# Side-chain substitutions at a nanobody interface with archaeal Lon protease

The target is the proteolytic domain of Lon protease from *Archaeoglobus fulgidus*.

Target sequence: GYEVGRVNGLAVIGESAGIVLPIIAEVTPSMSKSEGRVIATGRLQEIAREAVMNVSAIIKKYTGRDISNMDVHIQFVGTYEGVEGDSASISIATAVISAIEGIPVDQSVAMTGSLSVKGEVLPVGGVTQKIEAAIQAGLKKVIIPKDNIDDVLLDAEHEGKIEVIPVSRINEVLEHVLED

Starting nanobody sequence, numbered sequentially rather than by an antibody scheme: QVQLQESGGGLVQAGGSLRLSCAASGRIFRLYSMGWYRQAPGKEREFVATITNDGGTDYADSVKGRFTISRDNAKNTVYLQMNSLKPEDTAVYYCAALFTYDPALLRNADEYYYWGQGTQVTVSS

In silico complex, binder last:
């Protein structure tokens, strides 16, 4: 279905296996205009804080919303190790924008990609394994950086099992997954 | 992804009025800032009016007081109400969309991601 503030991210564990990594974002008013916080839990809390801080400039640039007076809560769902945080940047941005604007996210879509301060979707590692994980989870679509399309090497059992959507900018991600 | 379609152009006498509409396809229209541009034959495309995703408006000096931009997020539509039309307003009018809240970027045609096909406005003397 569709859920506000929830995004199916993708990660690689170790060197060999992809997983679907759900990310939940919730925003609440801060008690002070200048004391909004990023609140992350679990083993990835440091990576999440860094990713949200990098994404906050993009959120302000594109939505105009001042998150300095908001508490942003991030949760990575599940048990995992060895996850690279910058490849979750478009997932975190999408989840936070969804939470701020109250616009639900298509739960049949997974995504991976790094995000520049200009809103460009940058290539990441492990794209084939991430696509395979989305297929194994029964998802319908996977969003990847356009610059990773030539890195996709699906074997015969995975060919045609999922729609692969290459994107170059964060607005393209939002156009594919948000339903207002 | 986003497709834009202008309508409402036509032939009008000087001093008259027209209302242009720009219908947008797409799921997140309210996140986009919108602009109207125009281009007369042999001239460069010219900024006319913009409306930000939060409703802020801006106008070229040549149209201030005569033109009004507005948006209806429920209908995914932006409008340009053109009053007191002059022959100099004759042009093809284009609707454009940009994912930003920054009004300074909206005056630069090279920043826009999506453009409509245009609608002709002809003002006779």
């Amino acid at each position: 279905g569709y859920e506000v503030g929830r995004v199916n991210g993708l990660a690689v564990i170790g060197e060999s296996a992809g997983i679907v990594l759900p990310i939940i974002a919730e925003v609440t008013p801060s008690m002070s205009k200048s004391e909004g916080r990023v609140i992350a839990t679990g083993r990835l809390q440091e990576i999440a804080r860094e990713a949200v801080m990098n994404v906050s400039a993009i959120i302000k640039k594109y939505t105009g919303r001042d998150i300095s007076n908001m508490d942003v809560h991030i949760q990575f769902v599940g048990t995992y190790e060895g996850v690279e945080g910058d490849s979750a940047s478009i997932s975190i941005a999408t989840a936070v924008i969804s939470a701020i604007e109250g616009i639900p996210v298509d739960q049949s879509v997974a995504m991976t990609g790094s995000l520049s301060v200009k809103g460009e979707v940058l290539p990441v590692g492990g794209v084939t394994q991430k696509i395979e994980a989305a297929i194994q989870a029964g998802l319908k679509k996977v969003i990847i950086p356009k610059d990773n399309i030539d890195d996709v090497l699906l074997d015969a059992e995975h060919e045609g099992k999922i729609e692969v959507i290459p994107v170059s900018r964060i607005n393209e991600v939002l156009e594919h997954v948000l339903e207002d | 992804q986003v497709q834009l379609q202008e309508s409402g152009g036509g032939l009008v006498q000087a001093g008259g009025s027209l209302r242009l509409s720009c219908a947008a396809s797409g799921r997140i229209f309210r996140l986009y800032s919108m602009g109207w541009y125009r281009q007369a034959p042999g001239k460069e495309r010219e900024f006319v009016a913009t409306i930000t995703n939060d409703g802020g408006t801006d106008y070229a000096d040549s149209v201030k007081g005569r033109f009004t931009i507005s948006r209806d997020n429920a209908k995914n539509t932006v409008y340009l109400q053109m009053n007191s039309l002059k022959p100099e307003d004759t042009a093809v009018y284009y609707c454009a969309a940009l994912f930003t809240y920054d009004p300074a970027l909206l005056r630069n045609a090279d920043e826009y991601y999506y453009w409509g096909q245009g609608t002709q406005v002809t003002v006779s003397s």

All structures and binding changes described here are computational predictions, not experimental observations.

## CDR3 and the target helices

The first design introduces p.Thr100Gly into the binder's CDR3, which is predicted to impair binding relative to the parent sequence (the best design at any given point). Thr100 grazes target Lys61 and Tyr62, whereas glycine only brushes Tyr62. The pose shifts, and binder Arg27 moves its salt bridge from target Glu179 to Asp180. Glycine may loosen the loop enough to disturb distant contacts.

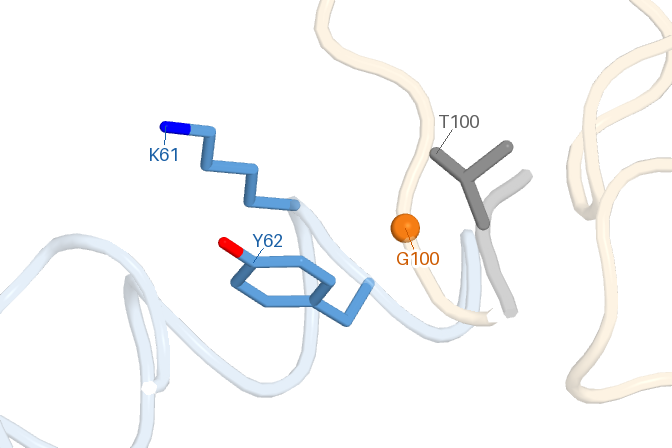
The p.Thr100Gly site with target Lys61 and Tyr62, with the old side chain in gray, the new residue in orange and target residues in blue. The close-ups each come from a single predicted structure, whose polar contacts are dashed; the text goes by what most predictions agree on, which may be fewer bonds.

The binder bearing p.Tyr114Asn in CDR3 is modelled as probably binding less well than the parent sequence. Tyr114 lies against target Glu175 and hydrogen-bonds to it, while asparagine only skims target Asn171. The short amide seems unable to match the reach of the tyrosine.

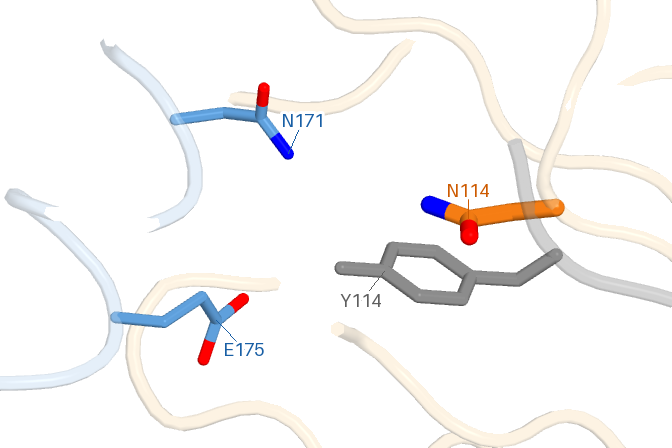
The p.Tyr114Asn site with target Asn171 and Glu175.

## The target's C-terminal tail and adjoining surfaces

Given p.Arg27Thr in CDR1, the binder is expected to bind far worse than the parent sequence. Arg27 forms a salt bridge with target Glu179 and hydrogen bonds with the backbone of target His176 and Asp180. With threonine, the binder cannot be placed reliably, which suggests that the long, basic side chain helps to locate it on this acidic tail.

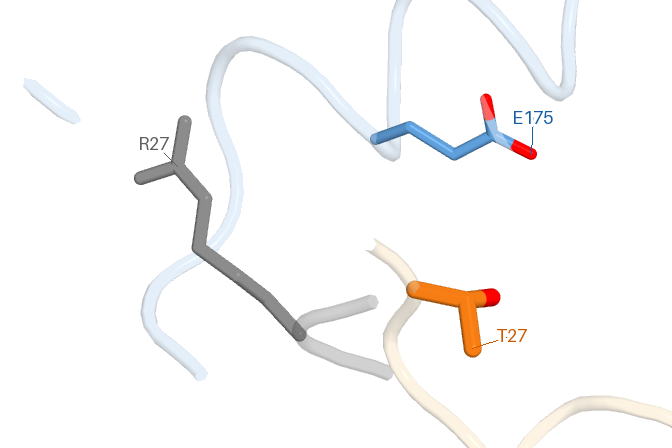
The p.Arg27Thr site with target Glu175, the old binder superposed on the new pose.

The variant combining p.Asn53Arg in CDR2 with p.Ala104Ser in CDR3 shows predicted binding on par with the parent sequence. Arg53 retains asparagine's hydrogen bond to the backbone of target Tyr62, adds one to Thr63 and forms a salt bridge with target Glu101. Binder position 104 makes no lasting contact in either form. Binder Arg27 loses its salt bridge to target Glu179, possibly offsetting the gains.

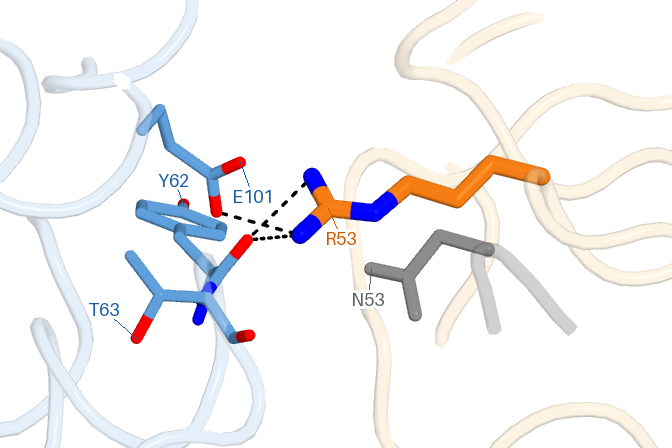
The p.Asn53Arg site with target Tyr62, Thr63 and Glu101.

If p.Phe99Leu and p.Tyr113Asp are introduced together into CDR3, computed binding stays about the same. Leu99 keeps the phenylalanine's contacts with target Tyr62 and Asn171 but not Leu174. Tyr113 rests against target Arg169 and Asn171, which aspartate scarcely reaches. The pair could be individually neutral or have opposing effects.

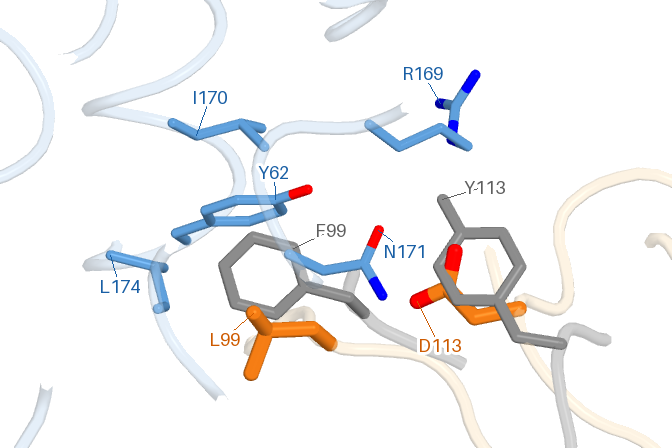
The p.Phe99Leu and p.Tyr113Asp sites with target Tyr62, Arg169, Asn171 and Leu174.

In predicted binding, p.Ile28Lys in CDR1 makes the binder far inferior to the parent sequence. Ile28 nestles against target Leu174, Glu175 and Leu178, whereas the lysine variant has no dependable pose. Despite the nearby acids, the two leucines presumably make this a poor site for a charged group.

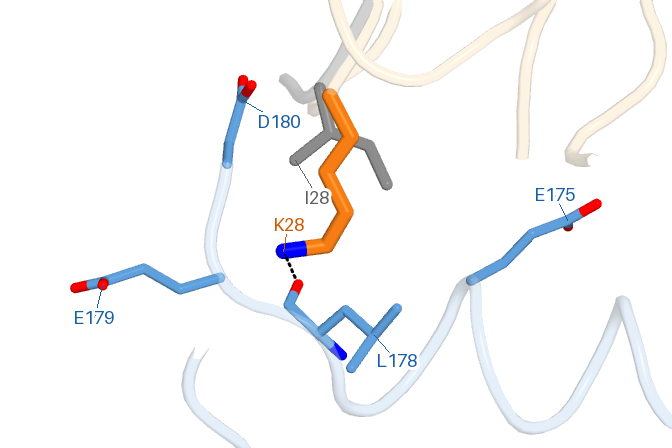
The p.Ile28Lys site with target Glu175, Leu178, Glu179 and Asp180, the old binder superposed on the new pose.

Swapped alone into the parent sequence, p.Tyr113Asp is predicted to impair binding. Aspartate gains a salt bridge with target Arg169 but gives up the ring's packing against Arg169 and Asn171, apparently a poor exchange here. Comparison with the earlier pair suggests that Leu99 compensates for this cost.

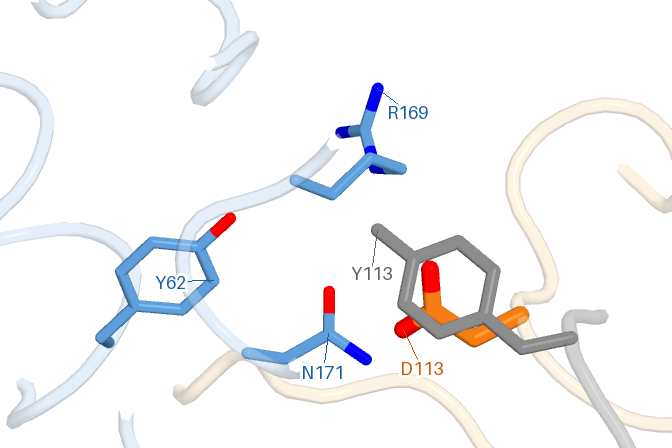
The p.Tyr113Asp site with target Tyr62, Arg169 and Asn171.

## The surface around target Tyr62 and Glu101

The binder bearing p.Asn53Arg and p.Tyr101Asn is predicted to hold the target better than the parent sequence, and both substitutions are carried forward. Arg53 exchanges a hydrogen bond to the backbone of target Tyr62 for a salt bridge with target Glu101. In CDR3, Asn101 moves a backbone-to-backbone hydrogen bond from target Lys61 to Tyr62, staying against Thr63 but leaving Gly64. Charge pairing and the altered backbone pairing may both help, although neither substitution is isolated.

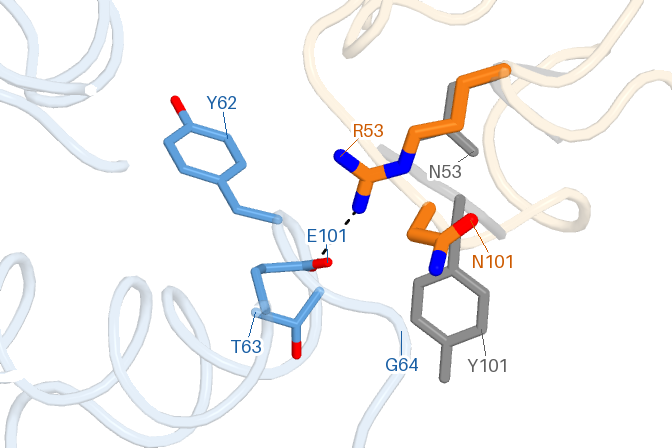
The p.Asn53Arg and p.Tyr101Asn sites with target Tyr62, Thr63, Gly64 and Glu101, the old binder superposed on the new pose.

The CDR3 variant with p.Asn101Tyr and p.Glu111Gln is expected to bind on par with the new parent sequence. Tyr101 recovers its backbone bond to target Lys61 and its contact with Gly64, while Gln111 loses the glutamate's salt bridge to target Lys61. Asn101 thus appears dispensable in this combination, leaving the source of the preceding gain unresolved.

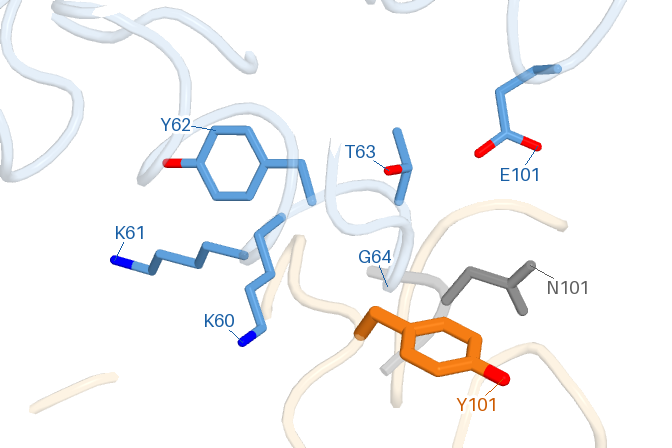
The p.Asn101Tyr site with target Lys60 to Gly64 and Glu101.

## The helical face from target Asn171 to Glu175

If p.Tyr32Gln is introduced into CDR1, modelled binding weakens. Tyr32 leans on target Glu175 and hydrogen-bonds to it, but glutamine makes only glancing contact. Binder Asn101 also loses its backbone bond to target Tyr62, so the penalty need not arise at position 32 itself.

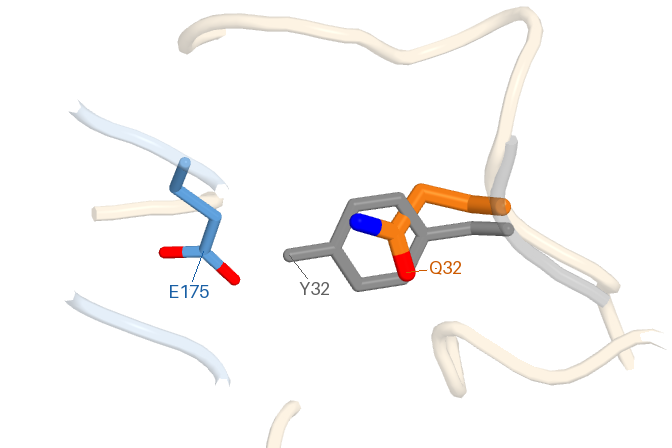
The p.Tyr32Gln site with target Glu175.

In computed binding, p.Phe99Leu alone makes the binder superior to the parent sequence, and it is retained. Phe99 here contacts target Leu174 and Leu178. Leucine instead sits against target Asn171 and Leu174, while binder Ile28 gains contact with Leu178. The smaller side chain may let CDR3 and CDR1 share this hydrophobic patch more comfortably.

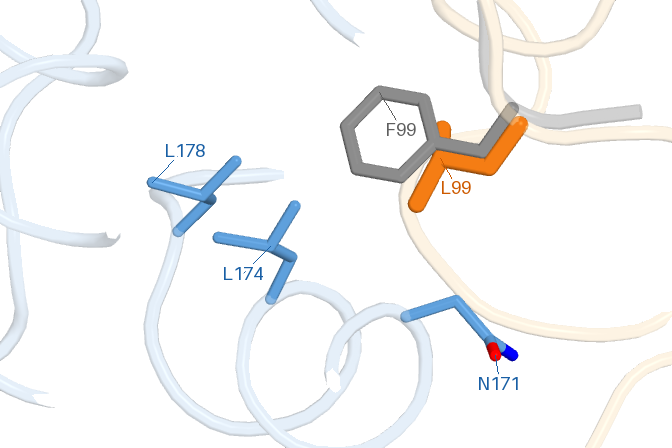
The p.Phe99Leu site with target Asn171, Leu174 and Leu178.

Placed in this parent sequence, p.Tyr114Arg is predicted to impair binding. Tyr114 hydrogen-bonds to target Asn171 and Glu175 and lies against the latter. Arginine forms a salt bridge with Glu175 but approaches the positive charge of target Arg169. Repulsion and the loss of the tyrosine's contacts plausibly outweigh the new ion pair.

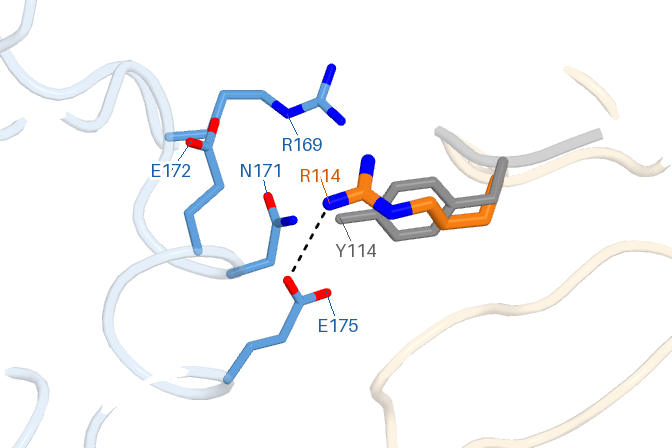
The p.Tyr114Arg site with target Arg169, Asn171, Glu172 and Glu175.

The binder bearing p.Leu99Phe and p.Tyr113Asp is modelled to bind about as well as the parent sequence. Phe99 trades target Asn171 for Leu178. Asp113 loses the tyrosine's hydrogen bond and packing with target Arg169, only grazing Lys61 and Asn171. A new salt bridge between binder Asp102 and target Lys60 may help to balance these losses.

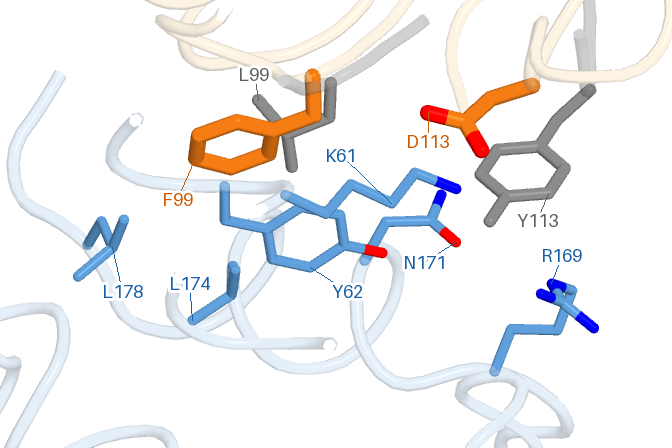
The p.Leu99Phe and p.Tyr113Asp sites with target Lys61, Arg169, Asn171, Leu174 and Leu178.

## CDR1 and CDR3 along the C-terminal helix and tail

Given p.Ile28Lys, the current parent sequence is expected to bind far worse. Ile28 contacts target Glu175 and Leu178, and its backbone hydrogen-bonds to target Asp180. Lysine instead bonds to the Leu178 backbone and lies along Asp180, while the contacts of binder Arg27 rearrange. As on the starting sequence, a charged side chain seems unable to replace nonpolar packing.

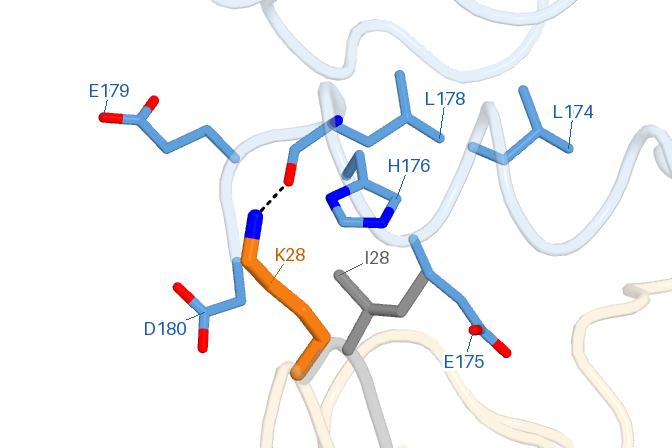
The p.Ile28Lys site with target Leu174, Glu175, Leu178 and Asp180.

The p.Tyr32Asn variant shows predicted binding on par with the parent sequence. Asparagine loses the tyrosine's hydrogen bond and packing with target Glu175 and finds no stable partner. Elsewhere, binder Arg27 bonds to the backbone of target His176, and binder Asp102 meets target Gly64. The local contacts do not explain why asparagine is tolerated when glutamine, on an earlier parent sequence, is not.

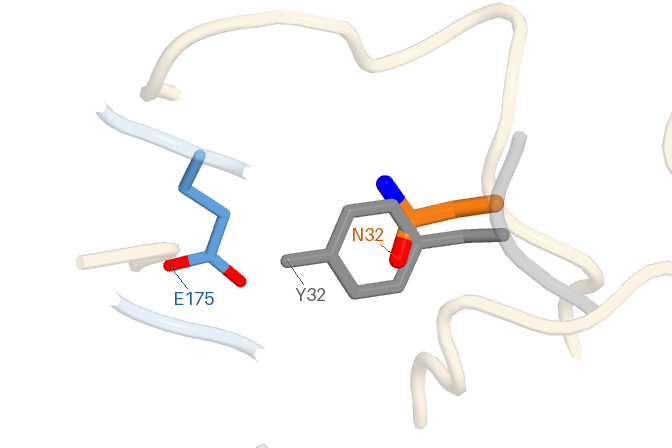
The p.Tyr32Asn site with target Glu175.

If p.Tyr113Asp is now introduced alone, computed binding improves slightly, and the substitution is carried forward. Aspartate stays against target Asn171 but loses the tyrosine's hydrogen bond and packing with target Arg169. These contacts do not account for the gain. Since the same substitution is unfavorable in the starting sequence, its effect appears to depend on the other binder residues.

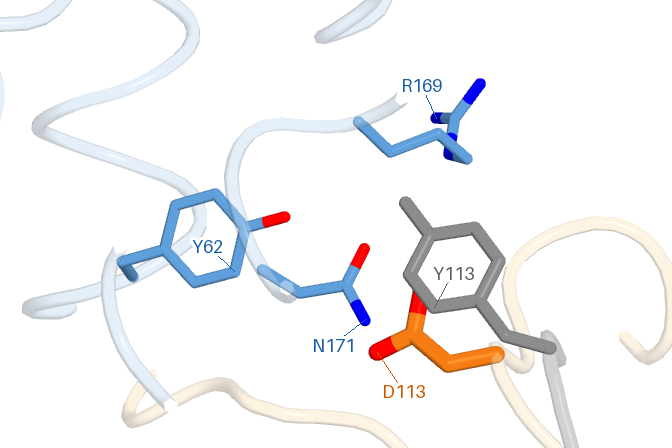
The p.Tyr113Asp site with target Tyr62, Arg169 and Asn171.

In predicted binding, p.Leu99Ile leaves the binder level with the parent sequence, which keeps its leucine. Isoleucine preserves contact with target Tyr62 and Asn171 but releases Leu174, which binder Ile28 takes up. Either branched aliphatic side chain seems to fit this site.

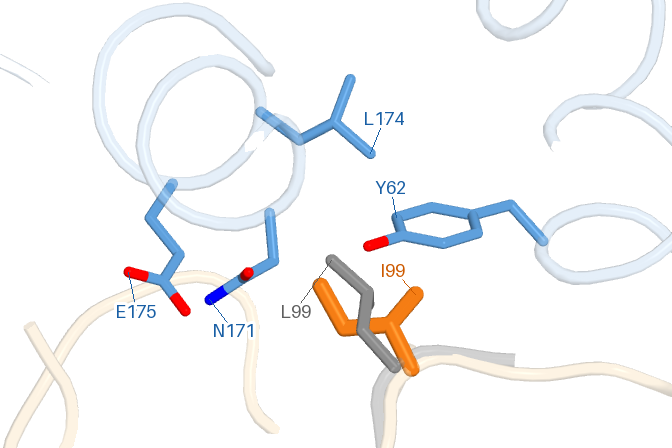
The p.Leu99Ile site with target Tyr62, Asn171, Leu174 and Glu175.

Swapped into the parent sequence, p.Arg27Ile is predicted to impair binding severely. Arg27 hydrogen-bonds to the backbone of target Glu175 and Leu178 and rests on Asp180, whereas isoleucine merely lies against Glu175. Binder Leu99 and Asn101 also lose contacts. Together with the threonine result, this suggests that the tail requires arginine's reach and hydrogen-bond donors.

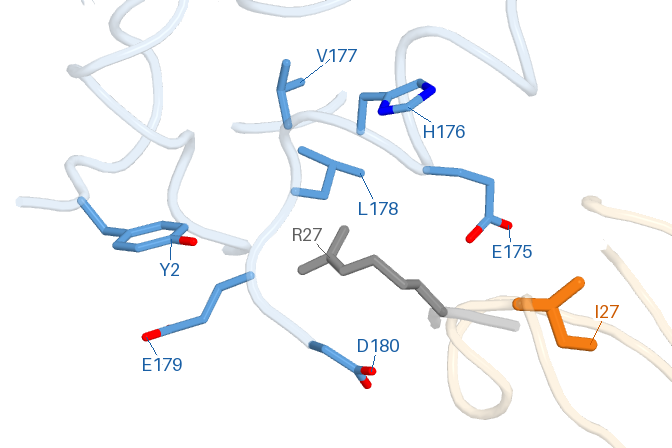
The p.Arg27Ile site with target Tyr2 and Glu175 to Asp180.

## The interface as a whole

The best design carries p.Asn53Arg, p.Phe99Leu, p.Tyr101Asn and p.Tyr113Asp. It is predicted to bind far better than the starting nanobody, and its interface is modelled with moderate confidence.

Final sequence: QVQLQESGGGLVQAGGSLRLSCAASGRIFRLYSMGWYRQAPGKEREFVATITRDGGTDYADSVKGRFTISRDNAKNTVYLQMNSLKPEDTAVYYCAALLTNDPALLRNADEYDYWGQGTQVTVSS

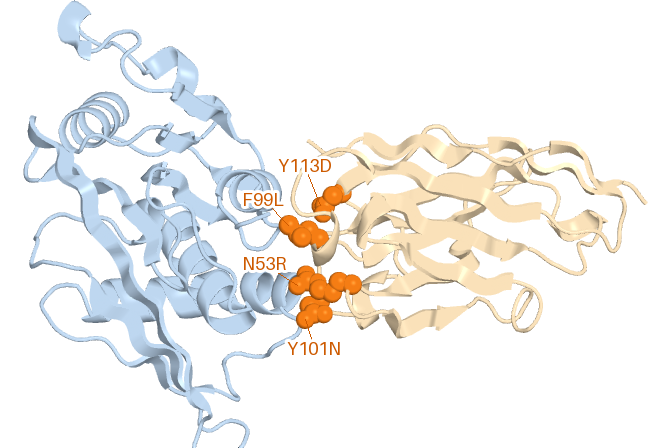
The final complex, with the target in pale blue, the binder in pale orange and side chains that differ from the start as orange spheres.

The predictions favor a binder anchored by CDR1 at the target's C-terminus, with arginine at position 27 to hydrogen-bond to the target backbone and a hydrophobic isoleucine at 28 beside target Leu178. In CDR3, they favor leucine or isoleucine at 99, against target Tyr62 and Asn171, and tyrosine at 114 to reach target Glu175. Binder Arg53, paired with target Glu101, is favored in combination with binder Asn101, although their separate contributions are unknown. Aspartate at binder position 113 offers only a small, context-dependent benefit, and the contacts of binder Tyr32 are not always needed.

The changes most strongly disfavored in the binder are threonine or isoleucine at 27 and lysine at 28. Glycine at 100, glutamine at 32, and arginine or probably asparagine at 114 are also best avoided. An added salt bridge does not by itself improve predicted binding to this target, particularly where it replaces a well-packed side chain.